# Residue replacements in a minibinder against a Tat signal sequence protein

The target is a Halobacteriales protein annotated as a Tat (twin-arginine translocation) pathway signal sequence.

Target sequence: MNRRNALKYGGGLGLGTLAGCASLQGMIFGRIPKKYKIQNDRHTSVEVEVAIEGDHKQLLSKTFTLAANKSLSQKWPNTKAETYTIEATVDGISSASTFNPADWKKRHTPIIRVFSDGVEVNLN

Starting binder sequence: SSFFDNVVNMHRRDLREIRGNERARRALLRSLRLAERARREKSPKIAMEYILEAAKYYHQYLDEID

The predicted pose of the binder on its target:
């Protein structure tokens, strides 16, 4: 199992197979989100904790307070990663979405939706 | 190699799909030109430098179509 030509000079990215080459392409050219959205569908104010990880490293951890029925957009972290996880926590209940932008055919926007009895993280 | 071919093919596929967006087309063409240079380059180090520069213009293209 050996690295591809492109990876020999990057100091050890795994390129033992053609599948490894596709992973490198995704990291370099992938359709990384530009933003994420938080949508409060409750009729009351809510606190939403958001954590974003890239390749198992925390990139962002923030808490937002949204008024009833309000939404906001936030900038996606600048750090490039092959795999991202975005997690939202409301009232101690969590939901997460994990994705690889290299697998996308178009750019998607993660959306956190807060319901009366829970929270969802979806890709749009 | 198959990496460089895959990158060039990705660009050409995207180029066929652009409709009426001159700024996106221009950025994508600039990126494609650099990717084609990378594919022809004998020095693997220099080829990767072309790829990283191509990526800059590819992301400009993505910004224009977003």
């Amino acid at each position: 199992m050996n690295r591809r030509n492109a990876l020999k000079y990057g100091g050890g990215l795994g390129l033992g197979t053609l599948a490894g080459c596709a992973s490198l392409q995704g990291m370099i050219f992938g359709r990384i989100p530009k933003k994420y959205k938080i949508q409060n569908d409750r009729h009351t104010s809510v606190e939403v904790e958001v954590a974003i990880e890239g390749d198992h490293k925390q990139l962002l951890s923030k808490t937002f307070t949204l008024a009833a029925n309000k939404s906001l957009s936030q900038k996606w972290p600048n750090t490039k990663a092959e795999t991202y996880t975005i997690e939202a926590t409301v009232d101690g209940i969590s939901s997460a979405s994990t994705f690889n932008p290299a697998d996308w055919k178009k750019r998607h926007t993660p959306i956190i939706r807060v319901f009366s009895d829970g929270v969802e993280v979806n890709l749009n | 190699s198959s990496f460089f071919d895959n990158v060039v093919n990705m660009h050409r596929r995207d180029l066929r799909e652009i409709r009426g967006n001159e700024r996106a087309r221009r950025a994508l063409l600039r990126s494609l030109r650099l990717a084609e240079r990378a594919r022809r380059e004998k020095s693997p180090k220099i080829a990767m430098e072309y790829i990283l520069e191509a990526a800059k213009y590819y992301h400009q293209y993505l910004d224009e179509i977003d």

All structures and outcomes are computed predictions, not experimental measurements.

## Aspartate 14 to glutamate and aspartate 66 to glutamine

The binder's Asp14, in helix 1, forms a salt bridge with target Arg31; its terminal Asp66 bridges to target Arg107 and touches Lys34. Relative to the starting design, the first incumbent, predicted binding deteriorates. The variant cannot be placed reliably, so lengthening one acid and neutralizing the other may each contribute.

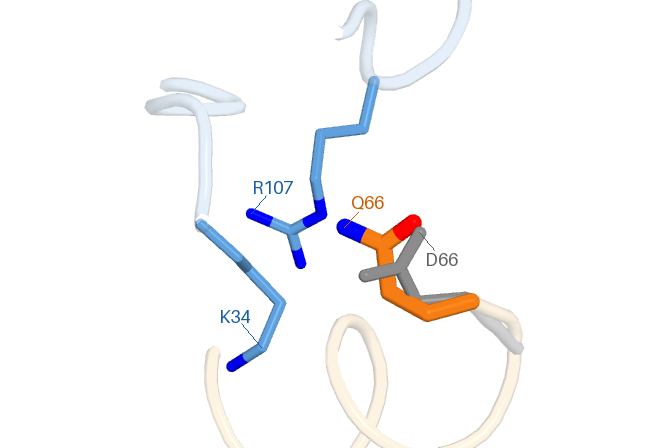
Aspartate 66 to glutamine, overlaid on the earlier pose near Lys34 and Arg107, with the old side chain gray, the new orange and target residues blue. In every panel, a dashed line is a polar contact in that particular model; the discussion ignores those that don't recur across predictions.

## Methionine 10 to tyrosine and tyrosine 58 to arginine

Binder Met10 in helix 1 and Tyr58 in helix 3 both rest against target Phe29. This variant is predicted to bind less strongly than the incumbent. Its position is uncertain, but a rigid ring at 10 may crowd the site, and arginine may cover phenylalanine poorly.

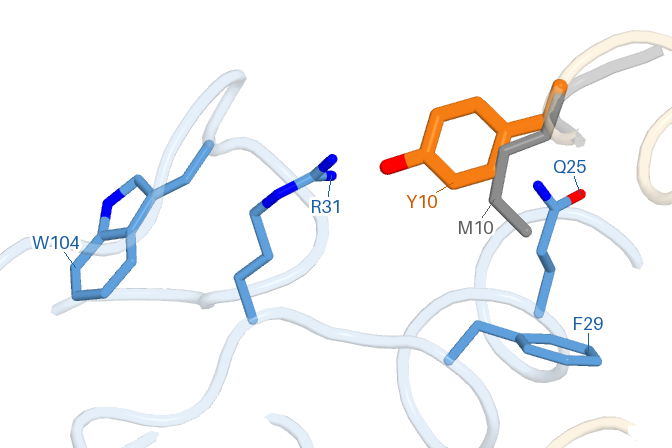
Methionine 10 to tyrosine, overlaid on the earlier pose near target Gln25, Phe29, Arg31 and Trp104.

## Methionine 48 to phenylalanine and histidine 59 to leucine

In helix 3, binder Met48 grazes target Ile28, and His59 lightly contacts target Ile28, Phe29, Gly30 and Lys80. Under these replacements, computed affinity moves sharply downward. No dependable complex emerges, and such slight original contacts do not explain the loss.

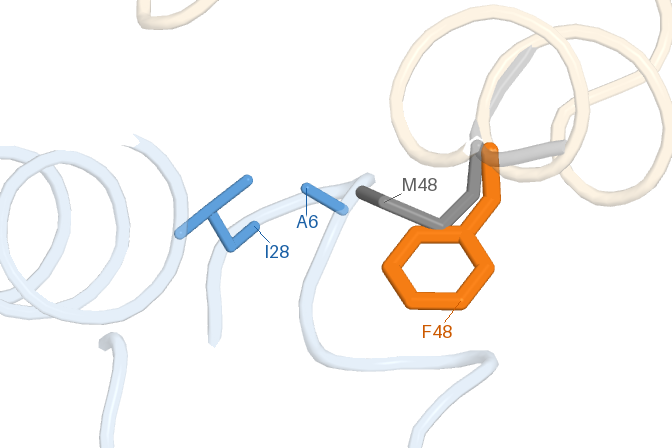
Methionine 48 to phenylalanine, overlaid on the earlier pose near target Ala6 and Ile28.

## Proline 44 to aspartate and tyrosine 58 to phenylalanine

Binder Pro44, in helix 3, has no lasting target contact, whereas Tyr58 lies against target Phe29. Predicted binding after these replacements remains comparable, and the incumbent stays. In a shifted pose, Asp44 bridges to target Arg3, Phe58 still meets target Phe29, and binder His59 hydrogen-bonds to the backbone of target Ile28. The ring at 58 seems to matter more here than its hydroxyl.

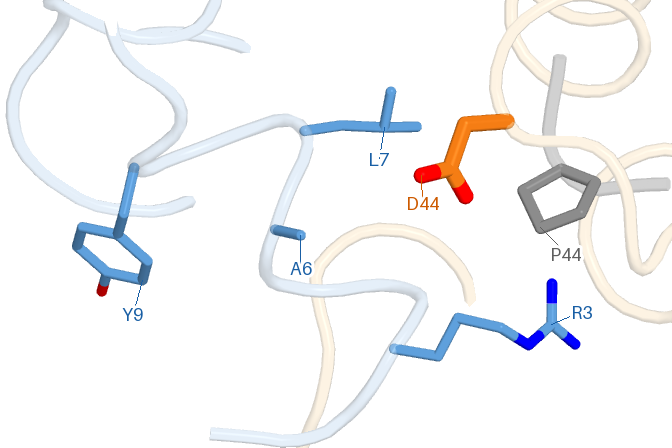
Proline 44 to aspartate, with target Arg3, Ala6, Leu7 and Tyr9.

## Serine 2 to isoleucine and aspartate 63 to lysine

Ser2, at the binder's N-terminus, makes no consistent contact; Asp63, in helix 3, forms salt bridges with target Lys34 and Arg107. Relative to the incumbent, modelled binding deteriorates. The variant's placement is unresolved, but a positive charge facing these basic residues is the likelier cause.

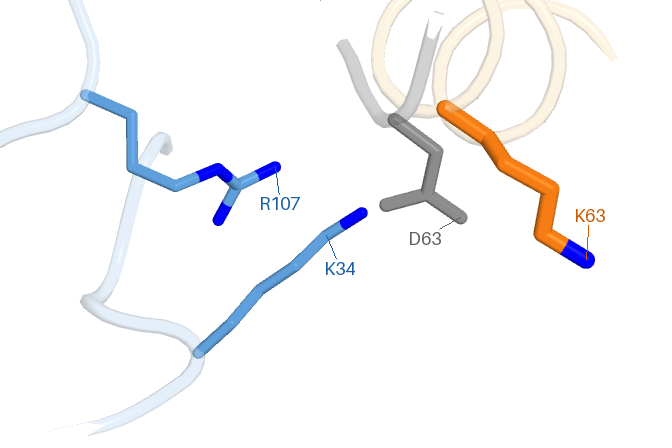
Aspartate 63 to lysine, with target Lys34 and Arg107.

## Alanine 55 to valine and leucine 62 to phenylalanine

Along binder helix 3, Ala55 touches target Phe29 and Leu62 touches target Arg31. The variant is expected to bind less strongly than the incumbent. No trustworthy pose results. Both side chains grow and valine is a poorer helix former, so crowding or helix strain is plausible.

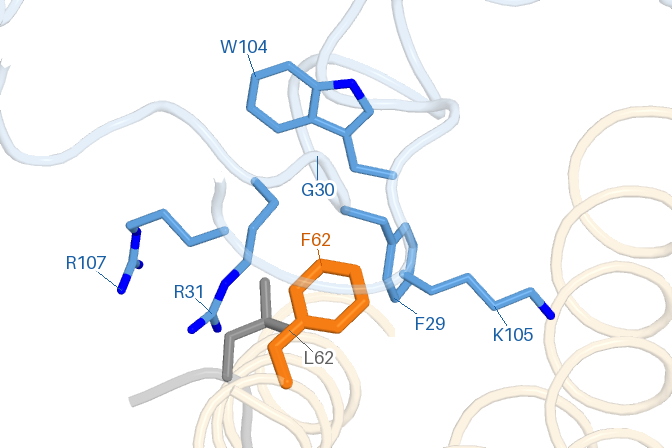
Leucine 62 to phenylalanine, with target residues including Phe29, Arg31, Trp104 and Arg107.

## Methionine 10 to alanine and aspartate 14 to serine

Binder Met10 contacts target Phe29, and Asp14, a helical turn away, pairs with target Arg31. Under these replacements, predicted affinity moves far upward, and the variant becomes the incumbent.

The pose shifts: Ala10 meets target Trp104 and Lys105, while Ser14 has no steady partner. Binder His11, Met48 and Leu52 gain contacts with target Trp104, Leu13 and Ile28, respectively, and binder Asp66 leaves target Arg107. Smaller side chains probably let helix 1 settle against the Trp104 loop, outweighing the lost salt bridges, although neither replacement can be credited alone.

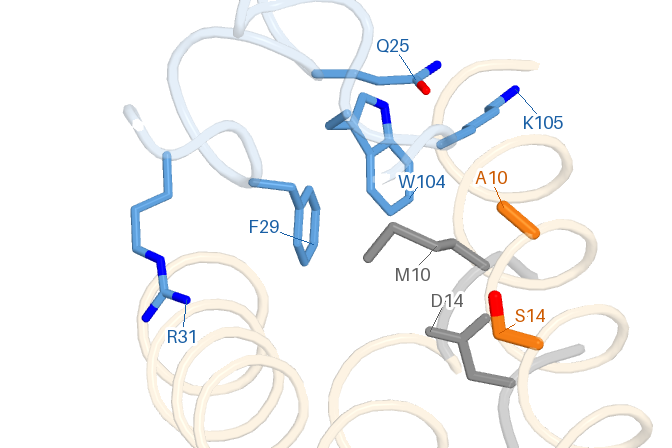
Methionine 10 to alanine and aspartate 14 to serine, with target Gln25, Phe29, Arg31, Trp104 and Lys105.

## Leucine 52 to glutamate and leucine 62 to histidine

These leucines of binder helix 3 lean on target Ile28 and Arg31, respectively. Computed binding after their replacement deteriorates severely. The binder shifts, neither new residue holds a contact, and its Met48 loses target Leu13. Polar side chains appear to be poor substitutes for leucine against isoleucine and the aliphatic stem of arginine.

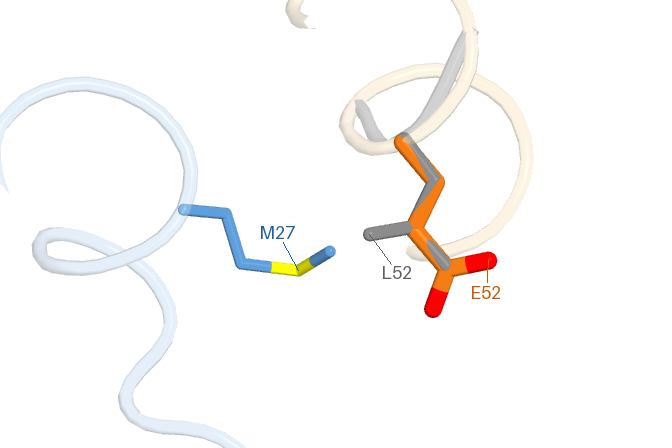
Leucine 52 to glutamate near target Met27, with the old binder overlaid on the new pose.

## Serine 31 to aspartate and leucine 62 to valine

Binder Ser31, in helix 2, only brushes target Phe29, while Leu62 rests on target Arg31. Relative to the incumbent, predicted binding deteriorates greatly. No reliable arrangement is found. Aspartate may bring charge too near the aromatic ring, or valine may fall short of the arginine.

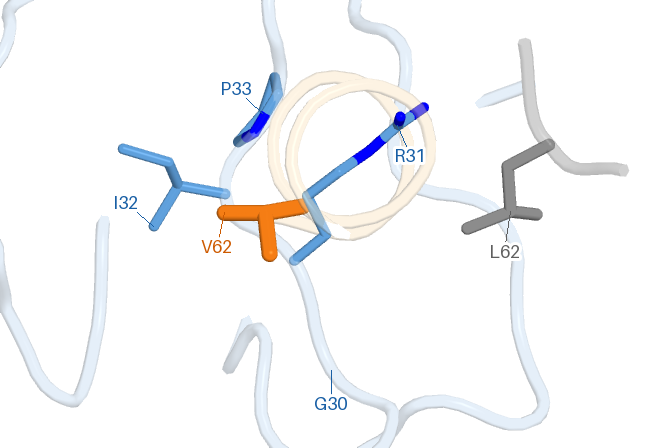
Leucine 62 to valine, overlaid on the earlier pose near target Gly30, Arg31, Ile32 and Pro33.

## Phenylalanine 3 to asparagine and leucine 52 to tyrosine

Binder Phe3, in helix 1, covers Cys21, Leu24 and Gln25 of a target helix, and Leu52 meets Ile28 further along it. The variant is predicted to bind far less strongly than the incumbent. Its pose is indeterminate. Asparagine presumably leaves a largely nonpolar patch uncovered, while tyrosine may fit leucine's place badly.

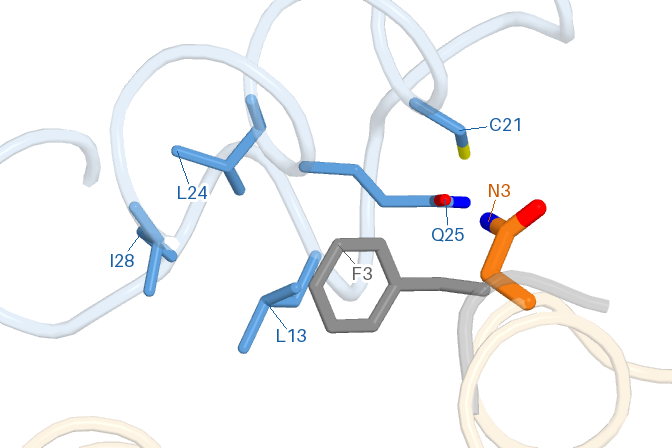
Phenylalanine 3 to asparagine, overlaid on the earlier pose near target Leu13, Cys21, Leu24, Gln25 and Ile28.

## Alanine 10 to tyrosine and lysine 45 to valine

Binder Ala10 sits against target Trp104 and Lys105, and Lys45, in helix 3, against target Tyr9. Under these replacements, modelled affinity moves steeply downward. The binder cannot be located with confidence. Both variants carrying Tyr10 lose ground, suggesting limited room there, though valine may also contribute.

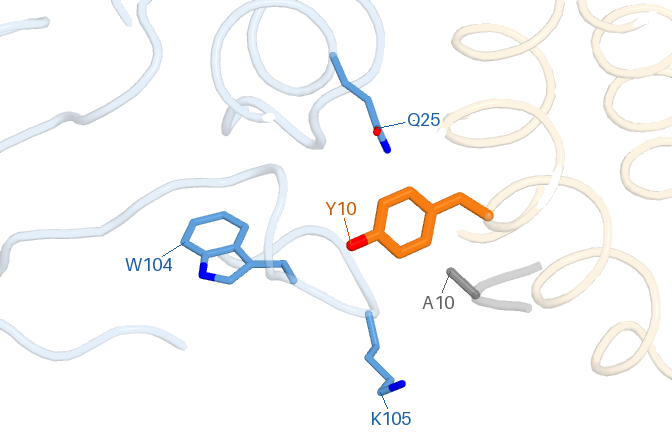
Alanine 10 to tyrosine, with target Gln25, Trp104 and Lys105.

## Asparagine 6 to tyrosine and valine 7 to glutamate

In binder helix 1, Asn6 skims target Gln25 and Lys105, and Val7 nestles against target Gln25 and Phe29. Predicted binding after these replacements deteriorates greatly. No credible complex is obtained. Burying glutamate beside Phe29 would probably be costly, and tyrosine may add crowding.

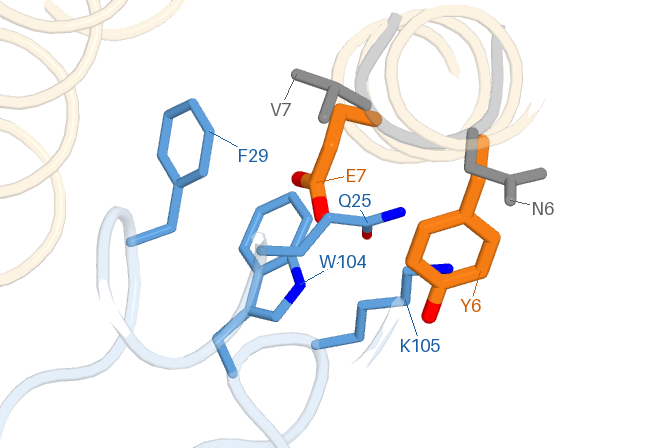
Asparagine 6 to tyrosine and valine 7 to glutamate, overlaid on the earlier pose near target Gln25, Phe29, Trp104 and Lys105.

## Lysine 45 to leucine and isoleucine 65 to methionine

Binder Lys45 touches target Tyr9, and Ile65, at the end of helix 3, touches target Arg107. Relative to the incumbent, computed binding improves, and both replacements are carried forward.

Leu45 makes no persistent contact, but Met65 retains the one with target Arg107, which binder Leu62 now also reaches. Binder Asp66 gains a salt bridge with target Arg31 and contact with Lys35. Flexible methionine may seat the helix end better, or leucine may stabilize the helix; their effects are not separated.

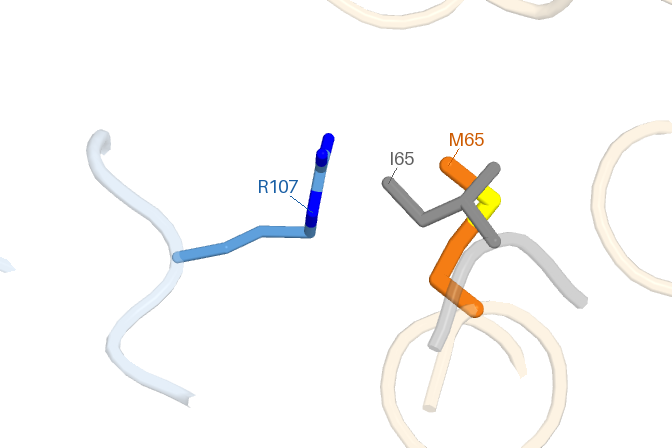
Isoleucine 65 to methionine, with target Arg107.

## Leucine 52 to arginine and aspartate 66 to alanine

Binder Leu52 contacts target Ile28. Asp66 bridges to target Arg31, touches Lys35 and Thr109, and hydrogen-bonds to the latter. The variant is expected to bind much less strongly than the incumbent. Its placement is doubtful. Losing the acid could matter, but every replacement of Leu52 accompanies a large decline, which casts suspicion on the arginine.

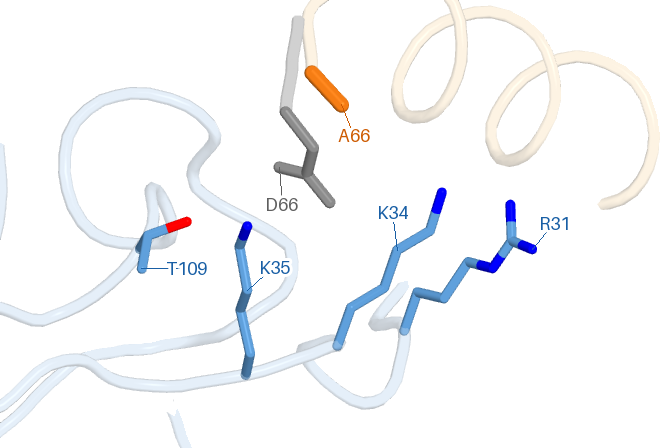
Aspartate 66 to alanine, with target Arg31, Lys34, Lys35 and Thr109.

## Aspartate 63 to tyrosine and methionine 65 to aspartate

Binder Asp63 now pairs with target Arg31 and Lys34, and Met65 lies along target Arg107. Under these replacements, predicted affinity moves far downward. No convincing pose remains. Tyrosine cannot form the salt bridges, and aspartate, despite its complementary charge, probably cannot replace methionine's nonpolar contact.

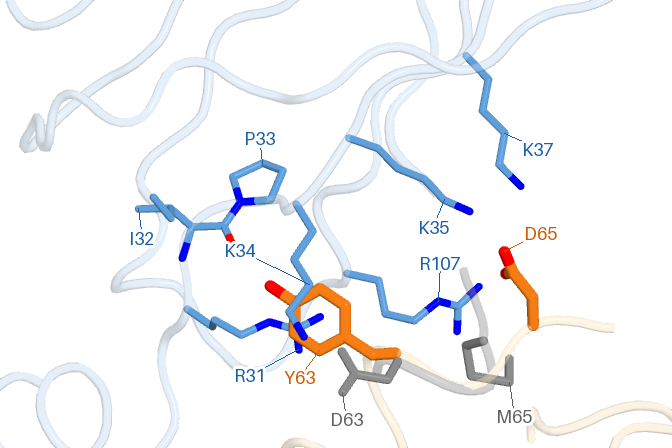
Aspartate 63 to tyrosine and methionine 65 to aspartate, overlaid on the earlier pose near target residues including Arg31, Lys34 and Arg107.

## Histidine 11 to phenylalanine and aspartate 66 to alanine

Binder His11, in helix 1, contacts target Phe29 and Trp104, while Asp66 engages target Arg31, Lys35 and Thr109. Modelled binding after these replacements remains comparable, so neither is kept.

Phe11 preserves both aromatic contacts. Ala66 still touches target Thr109 and hydrogen-bonds through its backbone to target Lys37. Binder Tyr61 gains a hydrogen bond to target Arg107, while binder Phe3 and Leu52 lose target Cys21 and Ile28, respectively. Ala66 is tolerated here, further implicating Arg52 in the earlier decline, although Phe11 could be compensating.

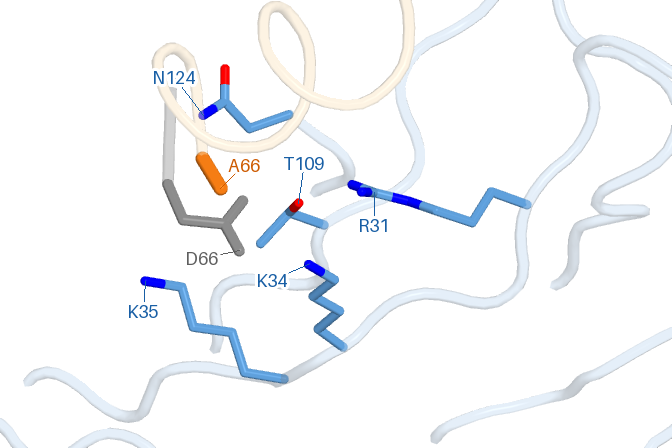
Aspartate 66 to alanine, with target Arg31, Lys34, Lys35, Thr109 and Asn124.

## The resulting design

The best design combines methionine 10 to alanine, aspartate 14 to serine, lysine 45 to leucine and isoleucine 65 to methionine. It is predicted to bind far better than the starting design, through a confidently modelled interface.

Final binder sequence: SSFFDNVVNAHRRSLREIRGNERARRALLRSLRLAERARREKSPLIAMEYILEAAKYYHQYLDEMD

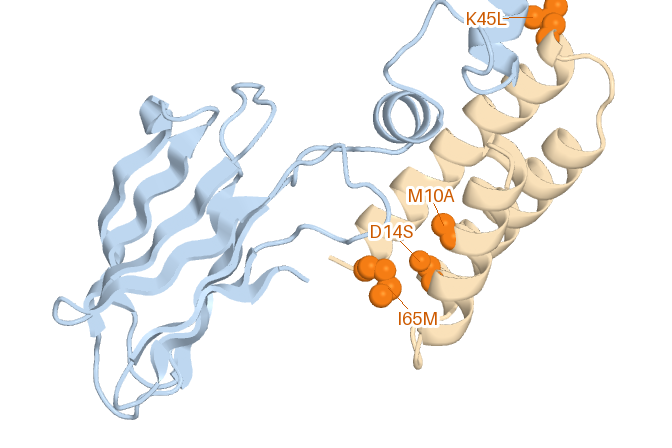
The final complex, with the target pale blue, the binder pale orange and side chains that differ from the start as orange spheres.

## What the target wants from a binder

Because replacements come in pairs, preferences at single positions are inferences. The predictions favor nonpolar cover of the target helix spanning Cys21 to Phe29. Binder Phe3 and Val7 supply it from helix 1, and Met48, Ile51, Leu52, Ala54 and Ala55 from helix 3, with rings at 11 and 58 meeting target Phe29 and Trp104. Binder His59 adds a hydrogen bond to the backbone of target Phe29. Small residues at binder positions 10 and 14 are favored together, apparently letting helix 1 approach target Trp104 and Lys105.

At the target's basic loops, the predictions favor both nonpolar contact and complementary charge: binder Leu62 and Met65 against the arginines, and Asp63 facing target Arg31 and Lys34. The acid at binder position 66 appears more negotiable. They disfavor tyrosine at binder position 10, polar or charged residues at 3, 7, 52, 62 and 65, arginine at 58, loss of the acid at 63, and the tested departures from leucine at 52 and 62.